Researcher: The target is a phage related protein, with this sequence: MNKNTKKLFMDCFEYLGQQALYQSKDKSYAVQILKRQPDKLYGVGEGHFVGKTLTLEVSVFDVLQPVIGDVFVVNGCKYRIHSPPLRDNSGMVWEINAMIMDN

The starting minibinder is: QNAEGIRRIGRLFRDLAEELLEEKDKDLFYPLMDFFYREFSQLYREAKQSGGSEEEAEEIKKELEKQDKIQKIYERLQ

Here is the predicted structure of the unmutated complex.
Amino acid sequence: MNKNTKKLFMDCFEYLGQQALYQSKDKSYAVQILKRQPDKLYGVGEGHFVGKTLTLEVSVFDVLQPVIGDVFVVNGCKYRIHSPPLRDNSGMVWEINAMIMDN
Amino acid sequence: QNAEGIRRIGRLFRDLAEELLEEKDKDLFYPLMDFFYREFSQLYREAKQSGGSEEEAEEIKKELEKQDKIQKIYERLQ
């Protein structure tokens, strides 16, 4: 893969994304994510993503192989991956659906 | 997110897209455009929401238009 392509995606997540903590088995480290907004399901507007679910993107350079059960900590809230992660058309981005965890 | 960050990322996408156009690298061009439009369209919608920034929305729209011109050039060369 082109070095400029990797740099572009890493810069995009840095400038447009936010920090989260990725936790898998006995690993825990900081990554950059992009939150996805559903197109219309929950009445798009303020506050619609503070509930039970989170759809997010993370680069393959930050997380090589996310799996169901892995956790993202975002703004102090833990979200567990509940469906298989999907690669986008670029192959550089994971699209992830997660659900908030109970204490 | 501010107008400067929006312009910076837009320029990086345009620079890579133009490089792919010159090298005729079809395998990455459309996936890159797909990612750009997906992310910038969401940024535009967020900027138009209550509490958003009209200045950021205008900058995002400009970047989307610039990238659209490059895609149209690419399609003509097919």

Modeller: All structures and binding outcomes here are predictions from computed models of the complex, not measurements.

Researcher: The first step changes the binder's Leu12 to Ser in helix 1 and Glu39 to Leu in helix 2. What happens?

Modeller: Predicted affinity is higher, so this becomes the parent sequence. Glu39 forms a salt bridge with the target's Arg36 but sits near its like-charged Glu57. Leucine gives up the bridge, keeps contact with target Leu34, and reaches Cys12 and Leu16, a greasy patch that plausibly suits it better. Ser12 only grazes target Leu8 and loses leucine's contact with Asp11. Neither mutation can be credited alone.

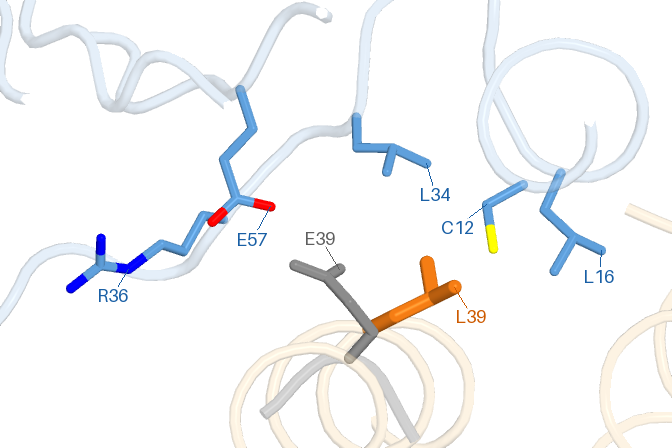
Glu39 to Leu, with the old side chain gray, the new one orange, and target Cys12, Leu16, Leu34, Arg36 and Glu57 blue. In every panel, a dashed line is a polar contact in that particular model; some don't hold up in repeat predictions, and the text doesn't count them.

Researcher: What about Phe36 to Val, in binder helix 2?

Modeller: It is predicted to be harmful. Phe36 has no steady target contact, and valine merely brushes target Leu8. Elsewhere, binder Arg8 loses its hydrogen bond to target Tyr15, and binder Arg38 its salt bridge to Asp88. The ring may support the binder's own packing.

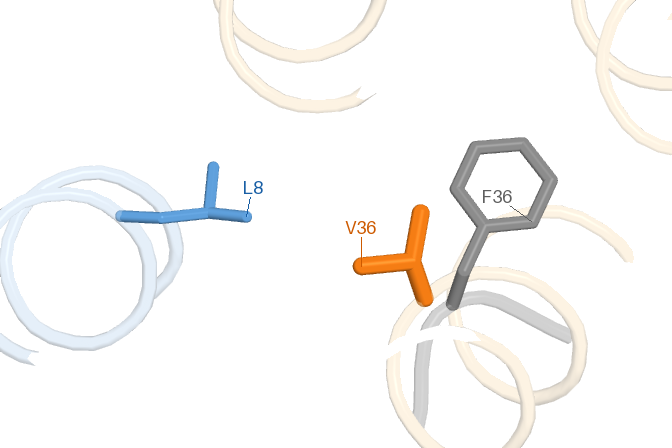
Phe36 to Val, beside target Leu8.

Researcher: And Leu32 to Val with Leu39 to Ile, both in helix 2?

Modeller: That design is predicted to bind more weakly. Leu32 rests against target Phe9, whereas valine hardly reaches Phe9 or Thr5. Ile39 keeps target Cys12 and Leu34 but loses Leu16. Both replacements branch close to the backbone and may fit less well, though their effects cannot be separated.

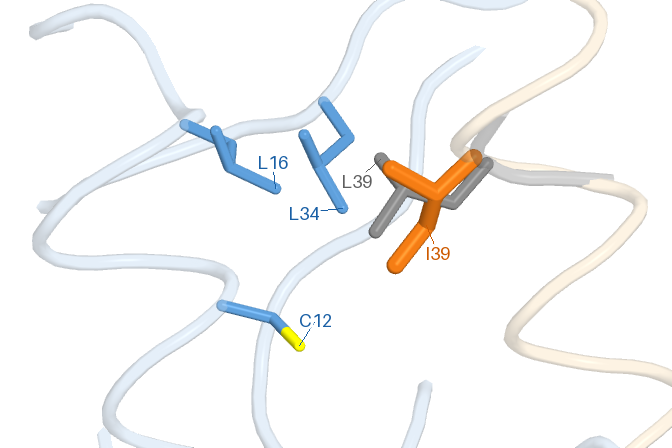
Leu39 to Ile, with target Cys12, Leu16 and Leu34.

Researcher: How does Pro31 to Gly fare, in the same helix?

Modeller: It is predicted to be harmless, with no clear gain, so the parent sequence stays. Proline lies against the target's loop residues Asn89 and Ser90, which glycine scarcely touches. That contact appears dispensable.

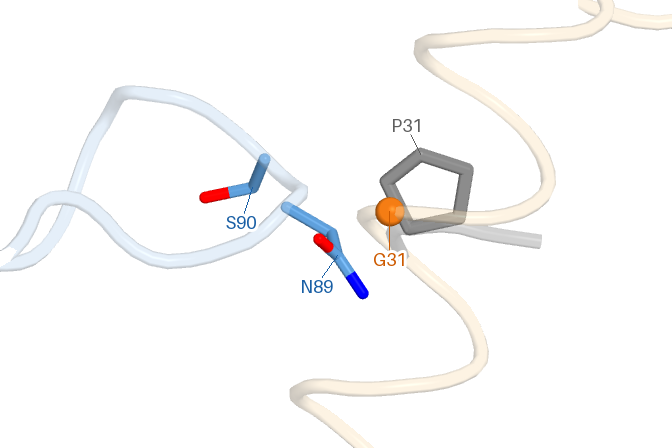
Pro31 to Gly, near target Asn89 and Ser90.

Researcher: What does Leu28 to Phe do, also in helix 2?

Modeller: This mutation is predicted to be helpful and is carried forward. Leucine contacts only target Thr5, while phenylalanine also reaches Phe9, Ser90 and Met92. The larger ring probably covers more nonpolar surface between the target's helix and the neighbouring loop.

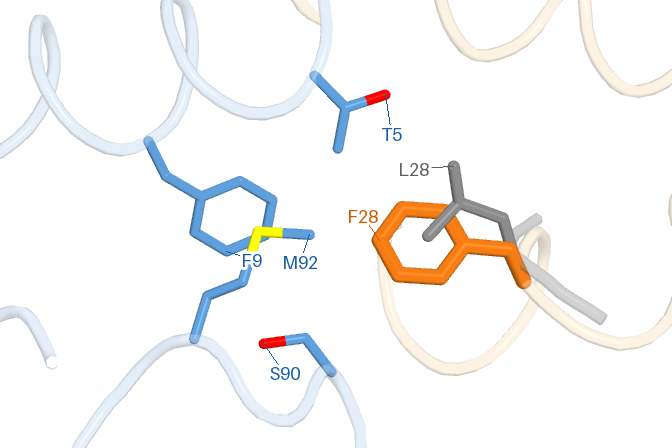
Leu28 to Phe, with target Thr5, Phe9, Ser90 and Met92.

Researcher: Suppose Phe28 to Met comes with Leu39 to Trp?

Modeller: Predicted affinity is lower. Methionine keeps only faint contact with target Thr5 and Met92, and binder Leu32 loses target Phe9. Tryptophan retains leucine's partners and adds target Phe13 and Gly17, so a wider footprint does not guarantee a gain. The missing ring at 28, crowding at 39, or both could be responsible.

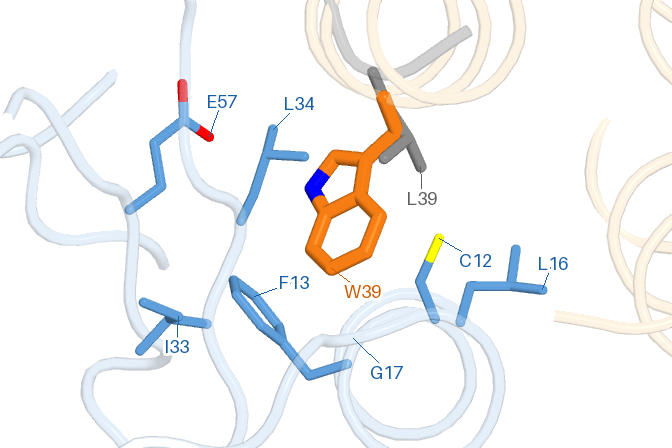
Leu39 to Trp, with target Cys12, Phe13, Leu16, Gly17 and Leu34.

Researcher: What about Pro31 to Trp with Phe35 to Asn, in helix 2?

Modeller: The pair is predicted to be very harmful. Phe35 nestles among the target's Phe9, Cys12, Leu34 and Val93. Of these, asparagine keeps only Phe9, while adding hydrogen bonds to Arg36. Trp31 reaches target Thr5, Phe9 and Asn89, but binder Phe28 loses Phe9. A small polar residue in a hydrophobic hollow is a likely cost, though tryptophan's bulk may contribute.

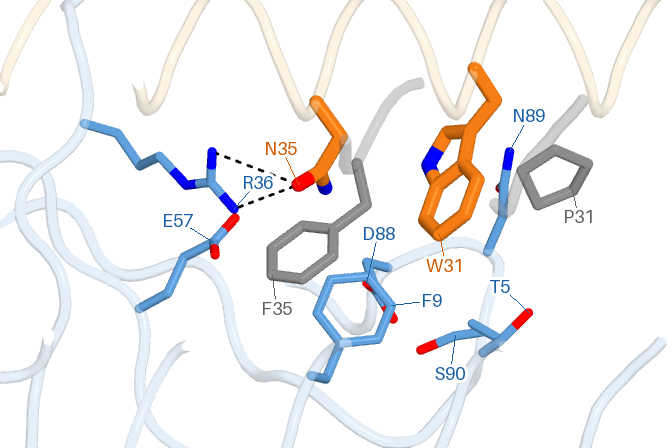
Phe35 to Asn and Pro31 to Trp, with target Thr5, Phe9, Arg36, Asn89 and Ser90.

Researcher: And Glu19 to Pro in helix 1, with Arg38 to Tyr in helix 2?

Modeller: Predicted affinity is much lower. Arg38, despite lying near the target's positive Arg36, forms salt bridges with Glu57, Asp88 and Glu95. Tyrosine hydrogen-bonds to Glu57 but offers that acidic cluster no countercharge. Pro19 loses glutamate's hydrogen bond to target Asn2 and could distort its helix. Either mutation might account for the drop.

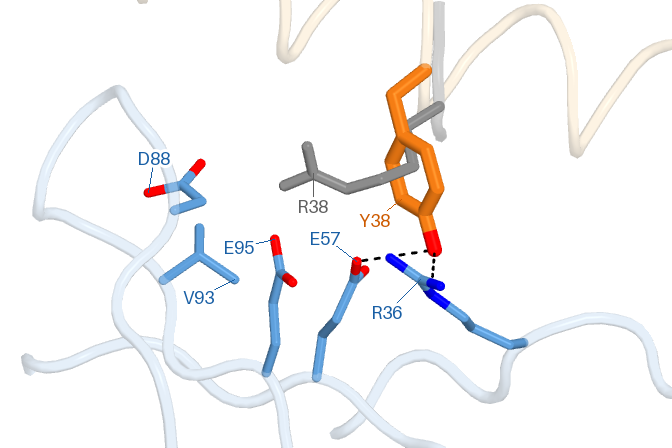
Arg38 to Tyr, with target Arg36, Glu57, Asp88 and Glu95.

Researcher: What follows from Leu16 to Met in binder helix 1, together with Pro31 to Gly?

Modeller: This design is predicted to bind more tightly and becomes the parent sequence. Methionine keeps leucine's contacts with target Thr5 and Leu8 and extends to Asn4. Gly31 again loosens contact with Asn89 and Ser90, but binder Asp34 now hydrogen-bonds to Asn89. Binder Phe40 gains target Leu16, while Phe28 loses target Phe9 and Ser90. Glycine alone made little difference earlier, which points toward methionine's longer reach, although the two may cooperate.

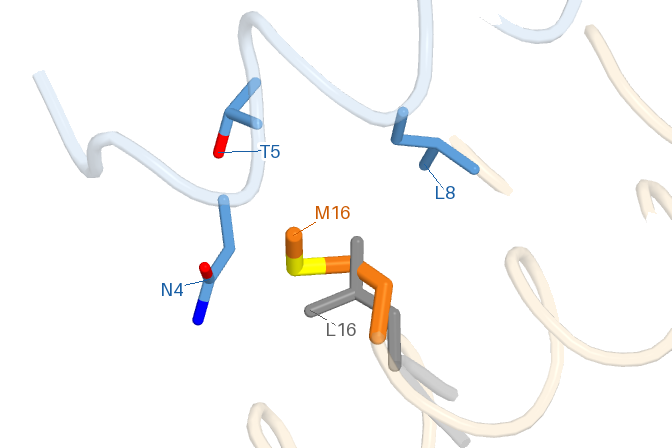
Leu16 to Met, with target Asn4, Thr5 and Leu8.

Researcher: How about Phe13 to Met in binder helix 1, with Phe35 to His in helix 2?

Modeller: Predicted affinity is far lower, and the complex cannot be modelled with confidence. In the parent sequence, binder Phe13 contacts target Leu8 and Cys12, while Phe35 fills its hollow and also meets the target's own Phe13. Histidine is more polar, and methionine has no ring. As with Asn35, lost hydrophobic packing is plausible, but there are no reliable new contacts to check.

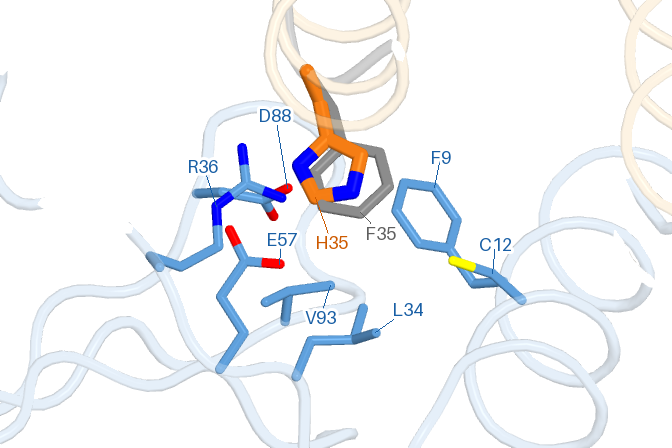
Phe35 to His, with target Phe9, Cys12, Leu34 and Val93.

Researcher: What does Leu39 to Ala do by itself?

Modeller: It is predicted to be harmful. In this parent sequence leucine leans on target Leu34, which alanine only just reaches. Hydrogen bonds from binder Asp34 to target Asn89 and from binder Gln42 to the backbone of target Lys35 also disappear. A methyl group seems too small here.

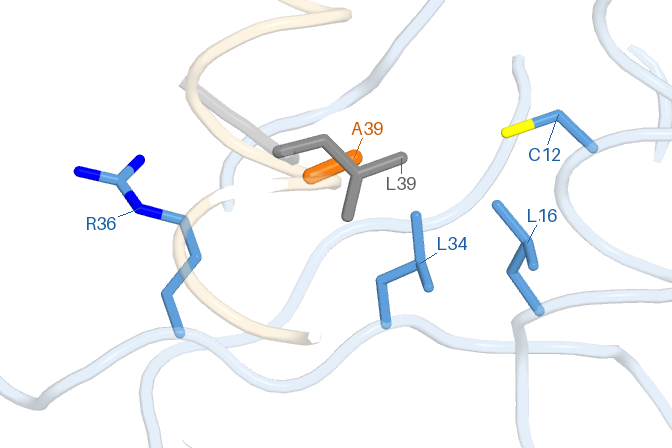
Leu39 to Ala, with target Cys12, Leu16, Leu34 and Arg36.

Researcher: And Ile6 to Thr with Met16 to Leu, both in helix 1?

Modeller: The result is predicted to bind more weakly. Either residue at 6 only grazes target Leu16. Leucine at binder position 16 keeps target Thr5 and Leu8 but loses Asn4, and the gains that binder Asp34 and Phe40 made earlier vanish. This fits a preference for methionine, though Thr6 may share the cost.

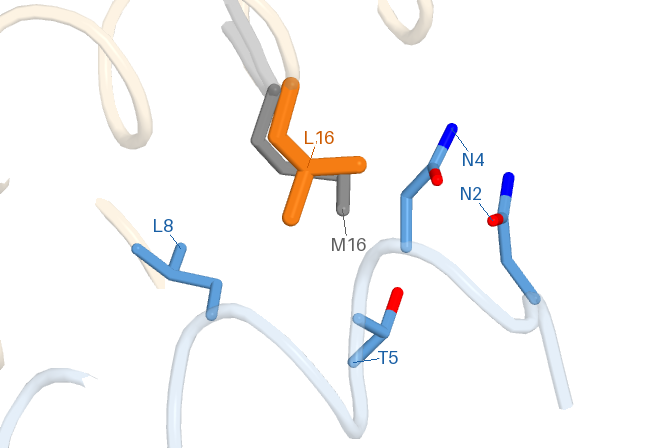
Met16 to Leu, with target Asn4, Thr5 and Leu8.

Researcher: What about Glu19 to Asp?

Modeller: Predicted affinity is essentially unchanged, and the parent sequence stays. Glutamate now hydrogen-bonds to target Asn4, while the shorter aspartate makes no lasting contact. That bond seems to add little.

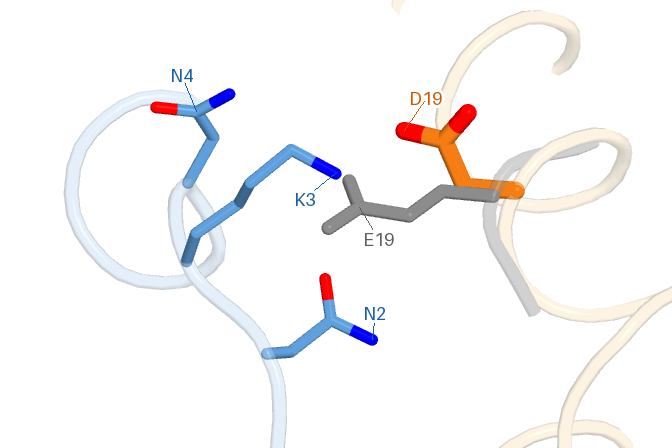
Glu19 to Asp, near target Asn2, Lys3 and Asn4.

Researcher: And Glu19 to Leu, with Arg45 to Gln in helix 2?

Modeller: Together they are predicted to be harmless, but bring no gain and are not kept. Leucine brushes target Asn4 without the hydrogen bond, and glutamine loses arginine's faint contact with target Gln37. Neither binder charge appears essential.

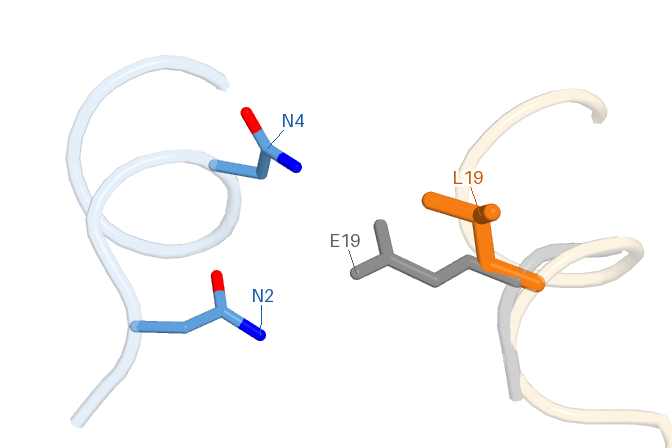
Glu19 to Leu, near target Asn2 and Asn4.

Researcher: How does Glu23 to Leu fare, in helix 1?

Modeller: It is predicted to bind much more weakly. Neither residue holds a steady target contact, so local contacts do not explain this. Farther away, binder Ile9 loses target Tyr15, and binder Phe13 loses target Leu8 and Cys12, which binder Phe36 picks up. The binder may be sitting differently.

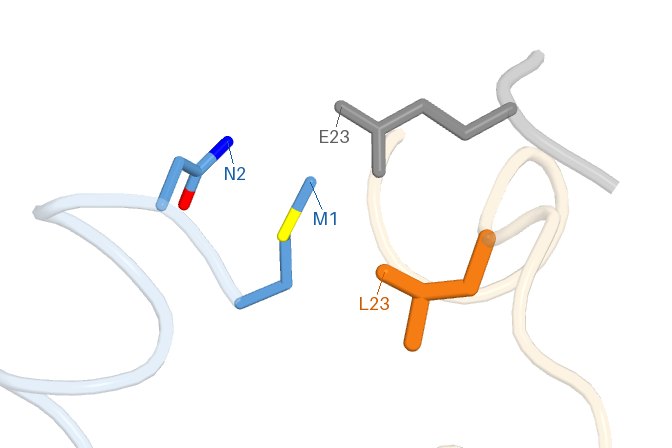
Glu23 to Leu, with target Met1 and Asn2.

Researcher: What about Phe40 to Pro, in helix 2?

Modeller: Predicted affinity is far lower, and no dependable binding arrangement emerges. The ring that meets target Leu16 is gone. Proline also lacks the backbone hydrogen needed in mid-helix, so it probably disturbs the helix carrying much of the interface.

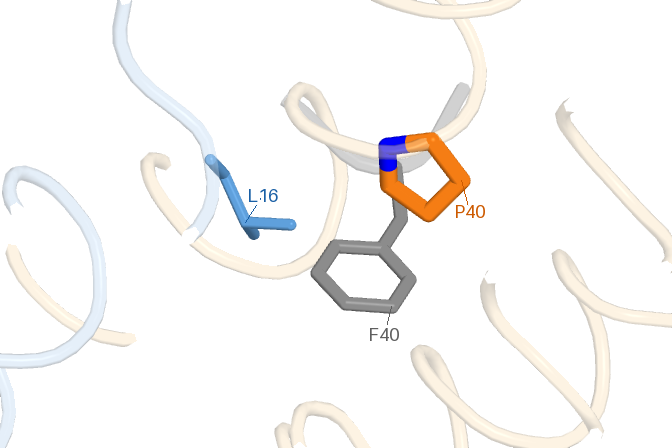
Phe40 to Pro, beside target Leu16.

Researcher: Which design comes out best overall?

Modeller: The one from step nine, carrying Leu12 to Ser, Leu16 to Met, Leu28 to Phe, Pro31 to Gly and Glu39 to Leu. Its predicted affinity is far higher than the starting design's, and its interface is modelled with confidence.

Its sequence is: QNAEGIRRIGRSFRDMAEELLEEKDKDFFYGLMDFFYRLFSQLYREAKQSGGSEEEAEEIKKELEKQDKIQKIYERLQ

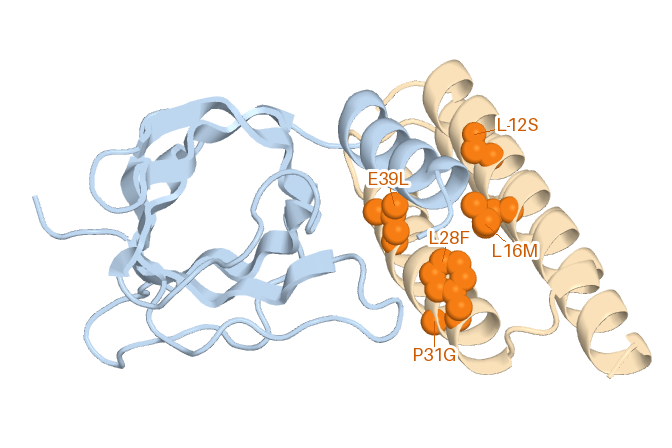
The whole final complex, with the target pale blue, the binder pale orange, and side chains that differ from the start as orange spheres.

Researcher: So what does this target want from a binder?

Modeller: The predictions favor hydrophobic coverage of the target's helix and the strand residues beside it. From binder helix 1, Ile9 and Phe13 cover the stretch from target Leu8 to Leu16, and a long, flexible Met16 reaches Asn4. Helix 2 supplies aromatic rings at 28, 35 and 40, with Phe35 among target Phe9, Cys12, Leu34 and Val93, and medium-sized leucines at 32 and 39. At the polar edge, a positive Arg38 faces target Glu57, Asp88 and Glu95, while Gln42 hydrogen-bonds around target Arg36. Several of these preferences rest on paired mutations or contacts alone.

The predictions argue against polar residues at 35, shrinking 39, losing the charge at 38, and proline at 40. Binder positions 19, 31 and 45 tolerate some changes, whereas Glu23 and Phe36 are best retained even without steady target contacts.